# Side-chain preferences of a nanobody against a STAS domain protein

The target is a STAS domain-containing protein from Amycolatopsis, possibly one domain of a longer chain. Its site consists mainly of strands and loops, where hydrophobic residues lie among several arginines.

Target sequence: MSSREAAVQDTSIPTGPGLRIADLTGTSGIRVVGVIDPSTRSIWEQRLDVLVGAGGGTIDLSRLAFADVRGVSALVDAAHRVRPPRSLTVRHAPESVRKVLRLFWAEEYMNLLNEGMRPR

Starting nanobody (VHH) sequence: EVQLVESGGGLVQPGRSLTLSCAASGFDVSGALMTWYRQAPGKQRELVAFIVGGSIGYADSVKGRFTISRDNAKNSIYLQMNSLRPEDTALYYCAAIDMSVDDLENDLRYWGQGTQVTVSS

In silico complex, binder last:
Amino acid sequence: MSSREAAVQDTSIPTGPGLRIADLTGTSGIRVVGVIDPSTRSIWEQRLDVLVGAGGGTIDLSRLAFADVRGVSALVDAAHRVRPPRSLTVRHAPESVRKVLRLFWAEEYMNLLNEGMRPR
Amino acid sequence: EVQLVESGGGLVQPGRSLTLSCAASGFDVSGALMTWYRQAPGKQRELVAFIVGGSIGYADSVKGRFTISRDNAKNSIYLQMNSLRPEDTALYYCAAIDMSVDDLENDLRYWGQGTQVTVSS
């Protein structure tokens, strides 16, 4: 799966945001809806910073259609910034995210997607 | 009530073109993650294309042949399918997540009934 800025039909017509992020109920974390690409990068990075500052938690990607390599890199960087014994874990990552992690961040692939596994 | 109604499927010869339509009601496509999925017999449902905000994307298997588009005035999305191949044979579904309301209960994914595309000589 890949995303490209192809021939986008008249984007001057009012459209909603390409990414929405909501807090999970009952646990620390977020649910991510939409796409992570250059048009939504600042929203994604800003929210990752908030989650890191809160000490980490779960990232639910069940509603994410796509993330580019830069977006996955931001996730990896955020995971490294969370201080042990806290961590970031990812649930329901789409194949686009899993593929990028396997190719470029194999250790993080194991750590982020294996619920209950901690760096410590 | 949310409805998604697909149309435009049919039987076509390899190399030909077909346009699928998905008419939405009960929400605005402009504020939604709109997705085309397909499922061939005996295979898992796979994402074909998406449109959300100003962004579009395609599965590698259809990139360069298929084009997704959105018409906010008609509250519809389309999938233009060119250079069709027998492996494109599948039931094609339109799906939506309305992103205009920021709460978890509106994260429900809605599905159409599907429209069959068969590519055969």

Numbering runs sequentially along each chain, without an antibody scheme. All structures and outcomes are computed predictions, and none is measured in a laboratory. Each candidate carries swaps in the binder and is ranked against the best design so far.

## 1. F50I and L104V

The binder's Phe50, in CDR2, rests on target Ser3, Val35, Ala65 and Phe66, while Leu104, in CDR3, meets target Ala22 and Arg31. The pair is predicted to impair binding severely and is dropped. No reliable pose emerges. Both smaller side chains may leave gaps, but their effects cannot be separated.

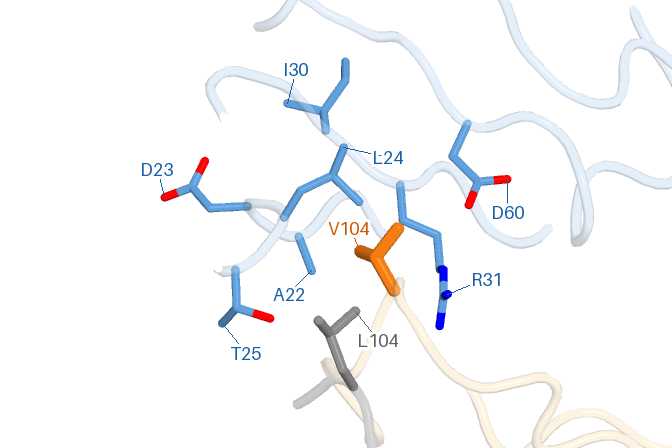
L104V overlaid on the earlier pose near target Ala22 and Arg31, with the old side chain gray, the new one orange and target residues blue. Only one of the repeated predictions is pictured each time, with dashes for its possible hydrogen bonds; the text goes by what most predictions agree on, which may be fewer bonds.

## 2. Y58L and M99Y

Tyr58 in CDR2 grazes target Met1 and Ser2. Met99 in CDR3 lies against target Leu19, Arg20, Val33 and Gly34, with a backbone hydrogen bond to Arg20. The predicted effect is strongly negative, so the start stands. The binder's placement becomes uncertain; a rigid ring may fit poorly where flexible methionine sits, although Y58L could also contribute.

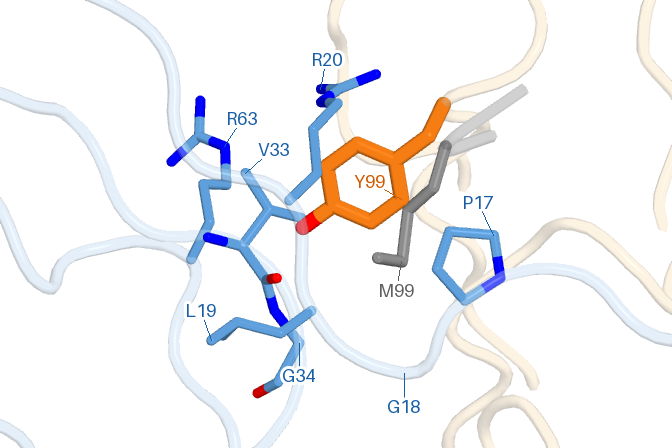
M99Y overlaid on the earlier pose, beside target Leu19, Arg20 and Val33.

## 3. F50L and D98E

Phe50 covers the target's Val35 and Phe66 patch, whereas Asp98 in CDR3 has no lasting partner. These swaps are predicted to impair binding greatly, and neither is kept. With no dependable pose to inspect, loss of the ring is a plausible but unisolated cause.

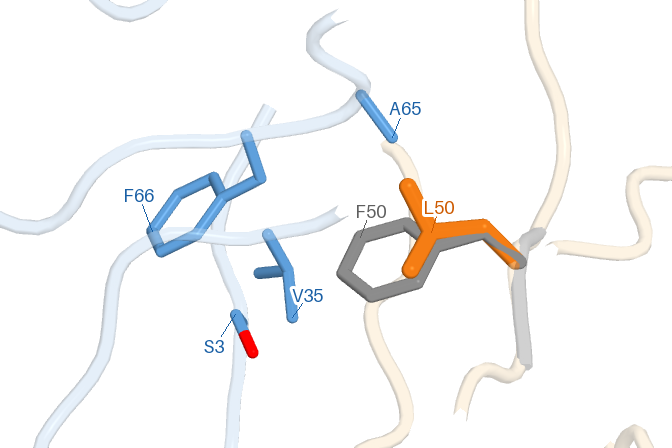
F50L overlaid on the earlier pose, with target Ser3, Val35, Ala65 and Phe66.

## 4. G54D and S55Y

In CDR2, Gly54 brushes target Glu5, and Ser55 hydrogen-bonds to target Asp37. A large negative effect is predicted, and the start is retained. The complex cannot be placed with confidence. Added charge and bulk may both be awkward in a compact turn facing acidic residues.

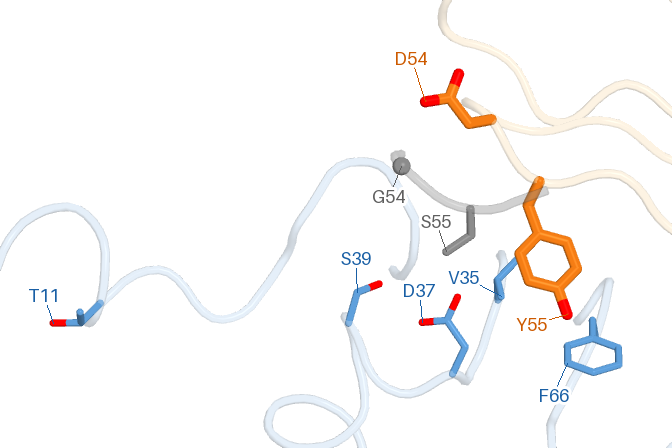
G54D and S55Y near target Val35, Asp37 and Ser39.

## 5. L108E

Leu108 in CDR3 makes no consistent target contact. Glutamate is predicted to improve binding and is carried forward. It only skims target Arg63, so general attraction to this basic surface is a likelier reason than a specific bond. Elsewhere, binder Leu33 gains target Gly34, and binder Phe50 loses target Ala65.

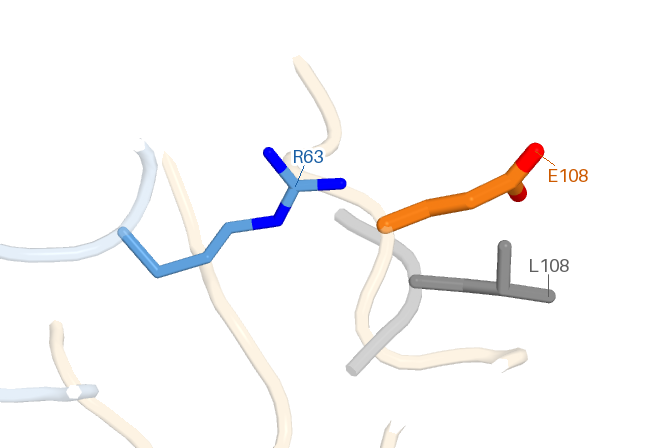
L108E beside target Arg63.

## 6. V101L and R109E

In CDR3, Val101 makes a backbone hydrogen bond to target Arg20, and Arg109 bonds to the backbone of target Ser62. The predicted effect is positive, and both swaps are kept. Leu101 preserves its bond, while Glu109 settles against target Arg63. Reversing a positive charge near that arginine plausibly helps, though this candidate isolates neither swap.

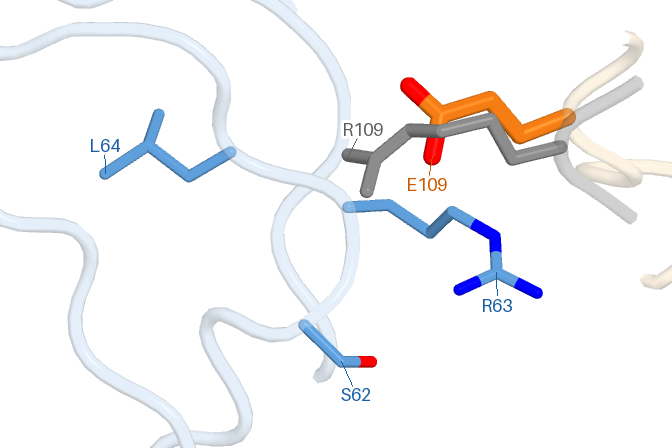
R109E with target Ser62, Arg63 and Leu64.

## 7. L101S

Leu101 holds target Arg20 through a backbone hydrogen bond. Serine is predicted to impair binding, so leucine stays. Ser101 scarcely reaches Arg20, and binder Glu109 loses its packing against target Arg63. Because serine can make the same backbone bond, leucine may act indirectly by shaping the loop.

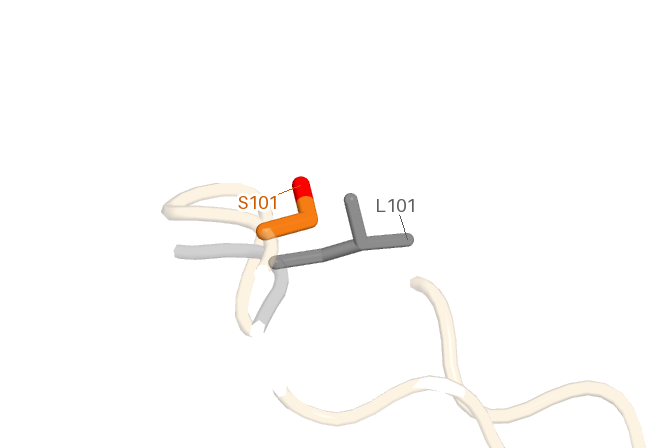
L101S with the old binder overlaid on the new pose and no target residue near enough to draw.

## 8. L104D and E108Y

Leu104 now contacts target Arg20 and Ala22, while Glu108 has no persistent partner. Together the swaps are predicted to impair binding sharply and are set aside. Asp104 only grazes target Arg31, and Tyr108 finds no stable contact. Lost hydrophobic packing and removal of the favored charge at 108 may both matter.

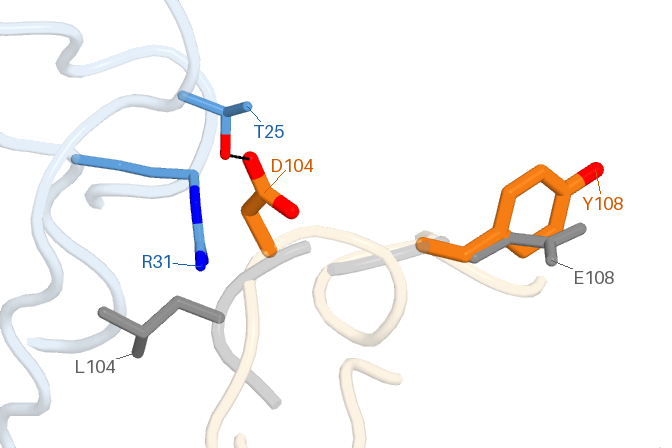
L104D and E108Y near target Thr25 and Arg31, with the old binder overlaid on the new pose.

## 9. S55H

Ser55 hydrogen-bonds to target Asp37 and Ser39 in the best design so far. This single swap has a strongly negative predicted effect and is discarded. No trustworthy pose remains, suggesting that a ring cannot replace the small hydroxyl group in this space.

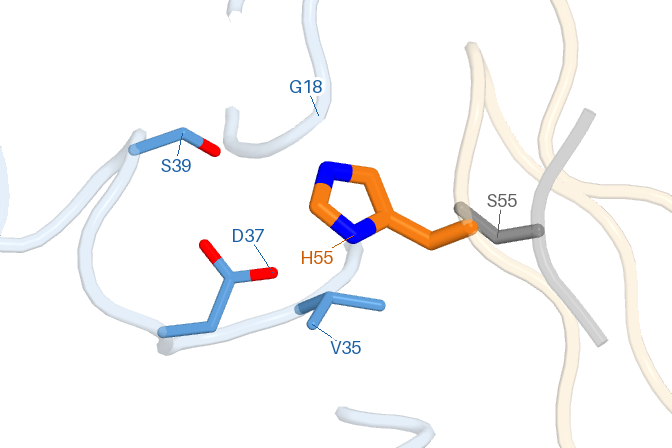
S55H near target Val35, Asp37 and Ser39.

## 10. S55D and L101S

Ser55 bonds to target Asp37 and Ser39, and Leu101 to target Arg20. The candidate is predicted to impair binding heavily, and neither swap is adopted. Asp55 keeps the Ser39 bond but sits close to Asp37, where like charges probably repel. L101S, unfavorable alone, may add to the cost, although its backbone bond survives here.

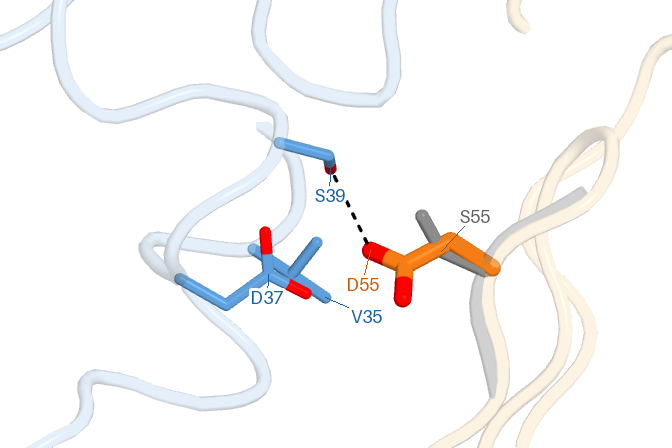
S55D beside target Asp37 and Ser39, with the old binder overlaid on the new pose.

## 11. L101E and D103R

Leu101 has its backbone bond to target Arg20, which nearby binder Asp103 touches lightly. The predicted effect is negative, leaving the best design so far unchanged. Glu101 forms a salt bridge with Arg20, but the pose shifts, Arg103 finds no regular partner, and binder Leu104 leaves target Ala22. The rearrangement or the added arginine may outweigh the bridge.

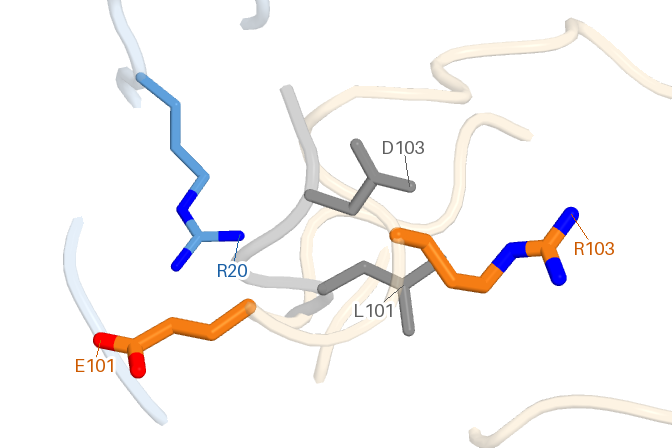
L101E and D103R around target Arg20, with the old binder overlaid on the new pose.

## 12. T35A and F50L

The binder's Thr35, in CDR1, has no sustained contact, while Phe50 lies on target Val35 and Phe66. The swaps are predicted to impair binding severely and are dropped. Again no reliable pose results. Sharing F50L with candidate 3 points toward the missing ring, without clearing T35A.

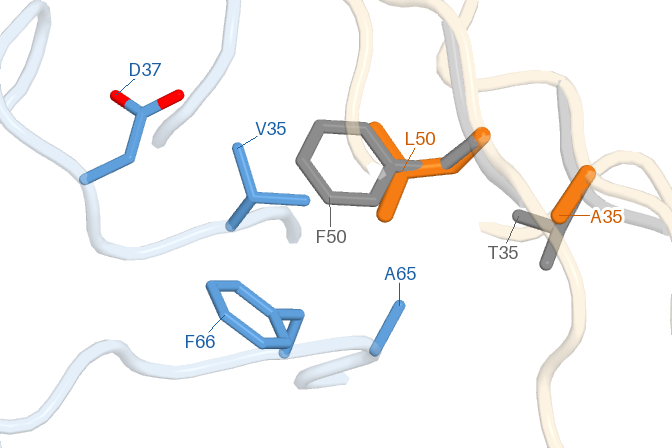
F50L and T35A overlaid on the earlier pose, near target Val35, Ala65 and Phe66.

## 13. N106L and D107G

In CDR3, Asn106 makes a backbone hydrogen bond to target Arg20. Asp107 lies against target Arg31, Val33 and Arg63, with a salt bridge to Arg31 and a backbone bond to Arg63. The pair is predicted to improve binding and is carried forward. Leu106 packs against Arg20 and Val33 and makes a backbone bond to Arg31, while Gly107 retains only the Arg63 bond. New hydrophobic contact, perhaps eased by glycine's flexibility, appears to outweigh the lost bridge.

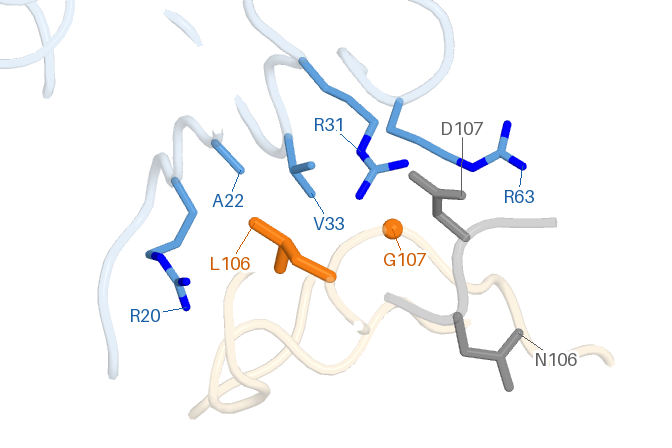
N106L and D107G among target Arg20, Arg31, Val33 and Arg63.

## 14. F50S and G53E

Phe50 now contacts target Met1, Val35, Ala65 and Phe66, and Gly53 in CDR2 skims the target loop from Thr15 to Gly18. The predicted effect is negative, so neither swap stays. In a shifted pose, Ser50 keeps only Phe66, while Glu53 lies along the loop and bonds to the backbone of Thr15 and Gly16. These gains may partly offset the lost aromatic packing.

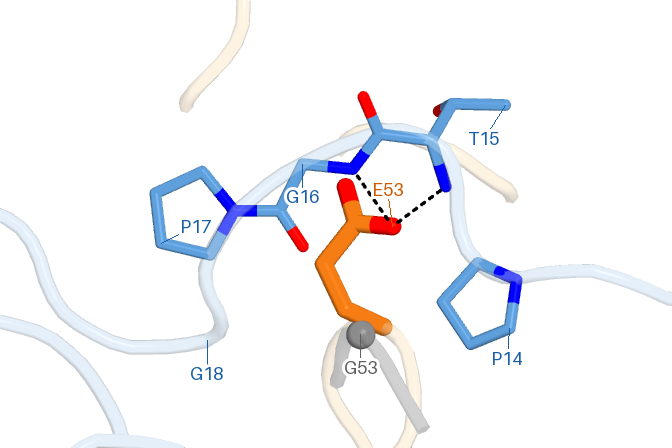
G53E beside the target loop from Pro14 to Gly18.

## 15. Y58V and I97E

Tyr58 pairs backbone to backbone with target Ser2, and Ile97 in CDR3 rests on target Val33 and Arg63. This combination is predicted to impair binding greatly and is not kept. Val58 loses the Ser2 bond, while Glu97 retains its packing partners and forms salt bridges with target Arg20 and Arg63. Binder Met99 and Asp103, however, lose their bonds to Arg20. Burying a charge or competing for that arginine may be costly, as may Y58V.

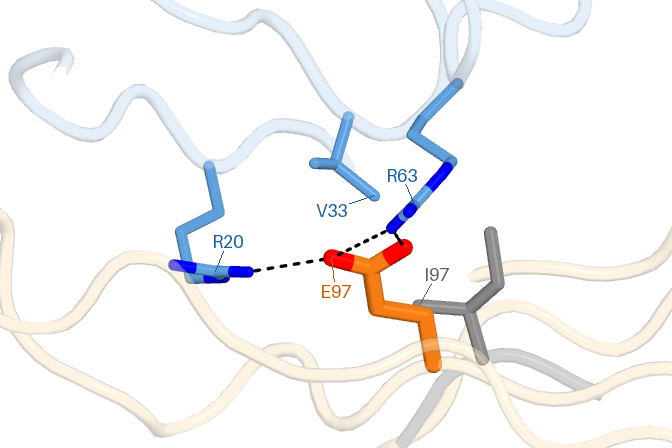
I97E with target Arg20, Val33 and Arg63.

## The overall best design

Candidate 13 ranks highest, with predicted binding far better than that of the start. It carries V101L, N106L, D107G, L108E and R109E.

Final sequence: EVQLVESGGGLVQPGRSLTLSCAASGFDVSGALMTWYRQAPGKQRELVAFIVGGSIGYADSVKGRFTISRDNAKNSIYLQMNSLRPEDTALYYCAAIDMSLDDLELGEEYWGQGTQVTVSS

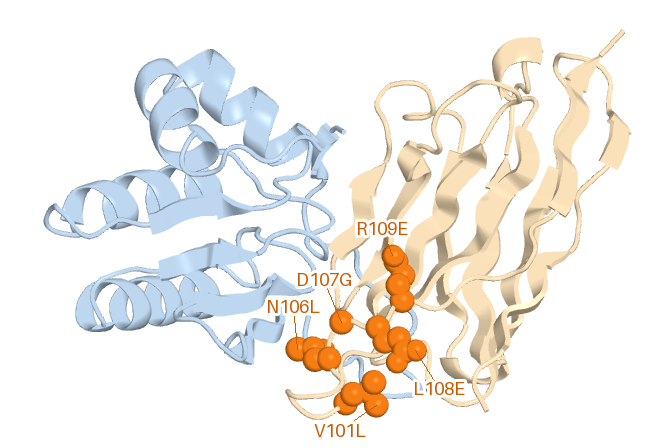
The whole final complex, with the target pale blue, the binder pale orange and side chains that differ from the start as orange spheres.

## What this target wants from a binder

In CDR2, the predictions favor aromatic Phe50 over target Val35, Ala65 and Phe66, although that position is never varied alone. They also favor small, neutral Ser55 as a hydrogen-bond partner for target Asp37. Binder Gly54 and Tyr58 add backbone pairing with the target's N-terminal segment.

In CDR3, they favor hydrophobic Ile97, Met99 and Leu106 around target Val33 and the neighboring arginines, with Gly107 alongside and leucine at 101. Acidic residues appear best suited to the margins, where Asp103 bridges to target Arg20 and Glu108 and Glu109 may complement the basic surface.

The predictions argue against shrinking binder position 50, placing a ring or negative charge at 55, or putting serine at 101. Candidates that exchange hydrophobic residues at 97, 101 or 104 for acids also rank lower, even when a new salt bridge forms.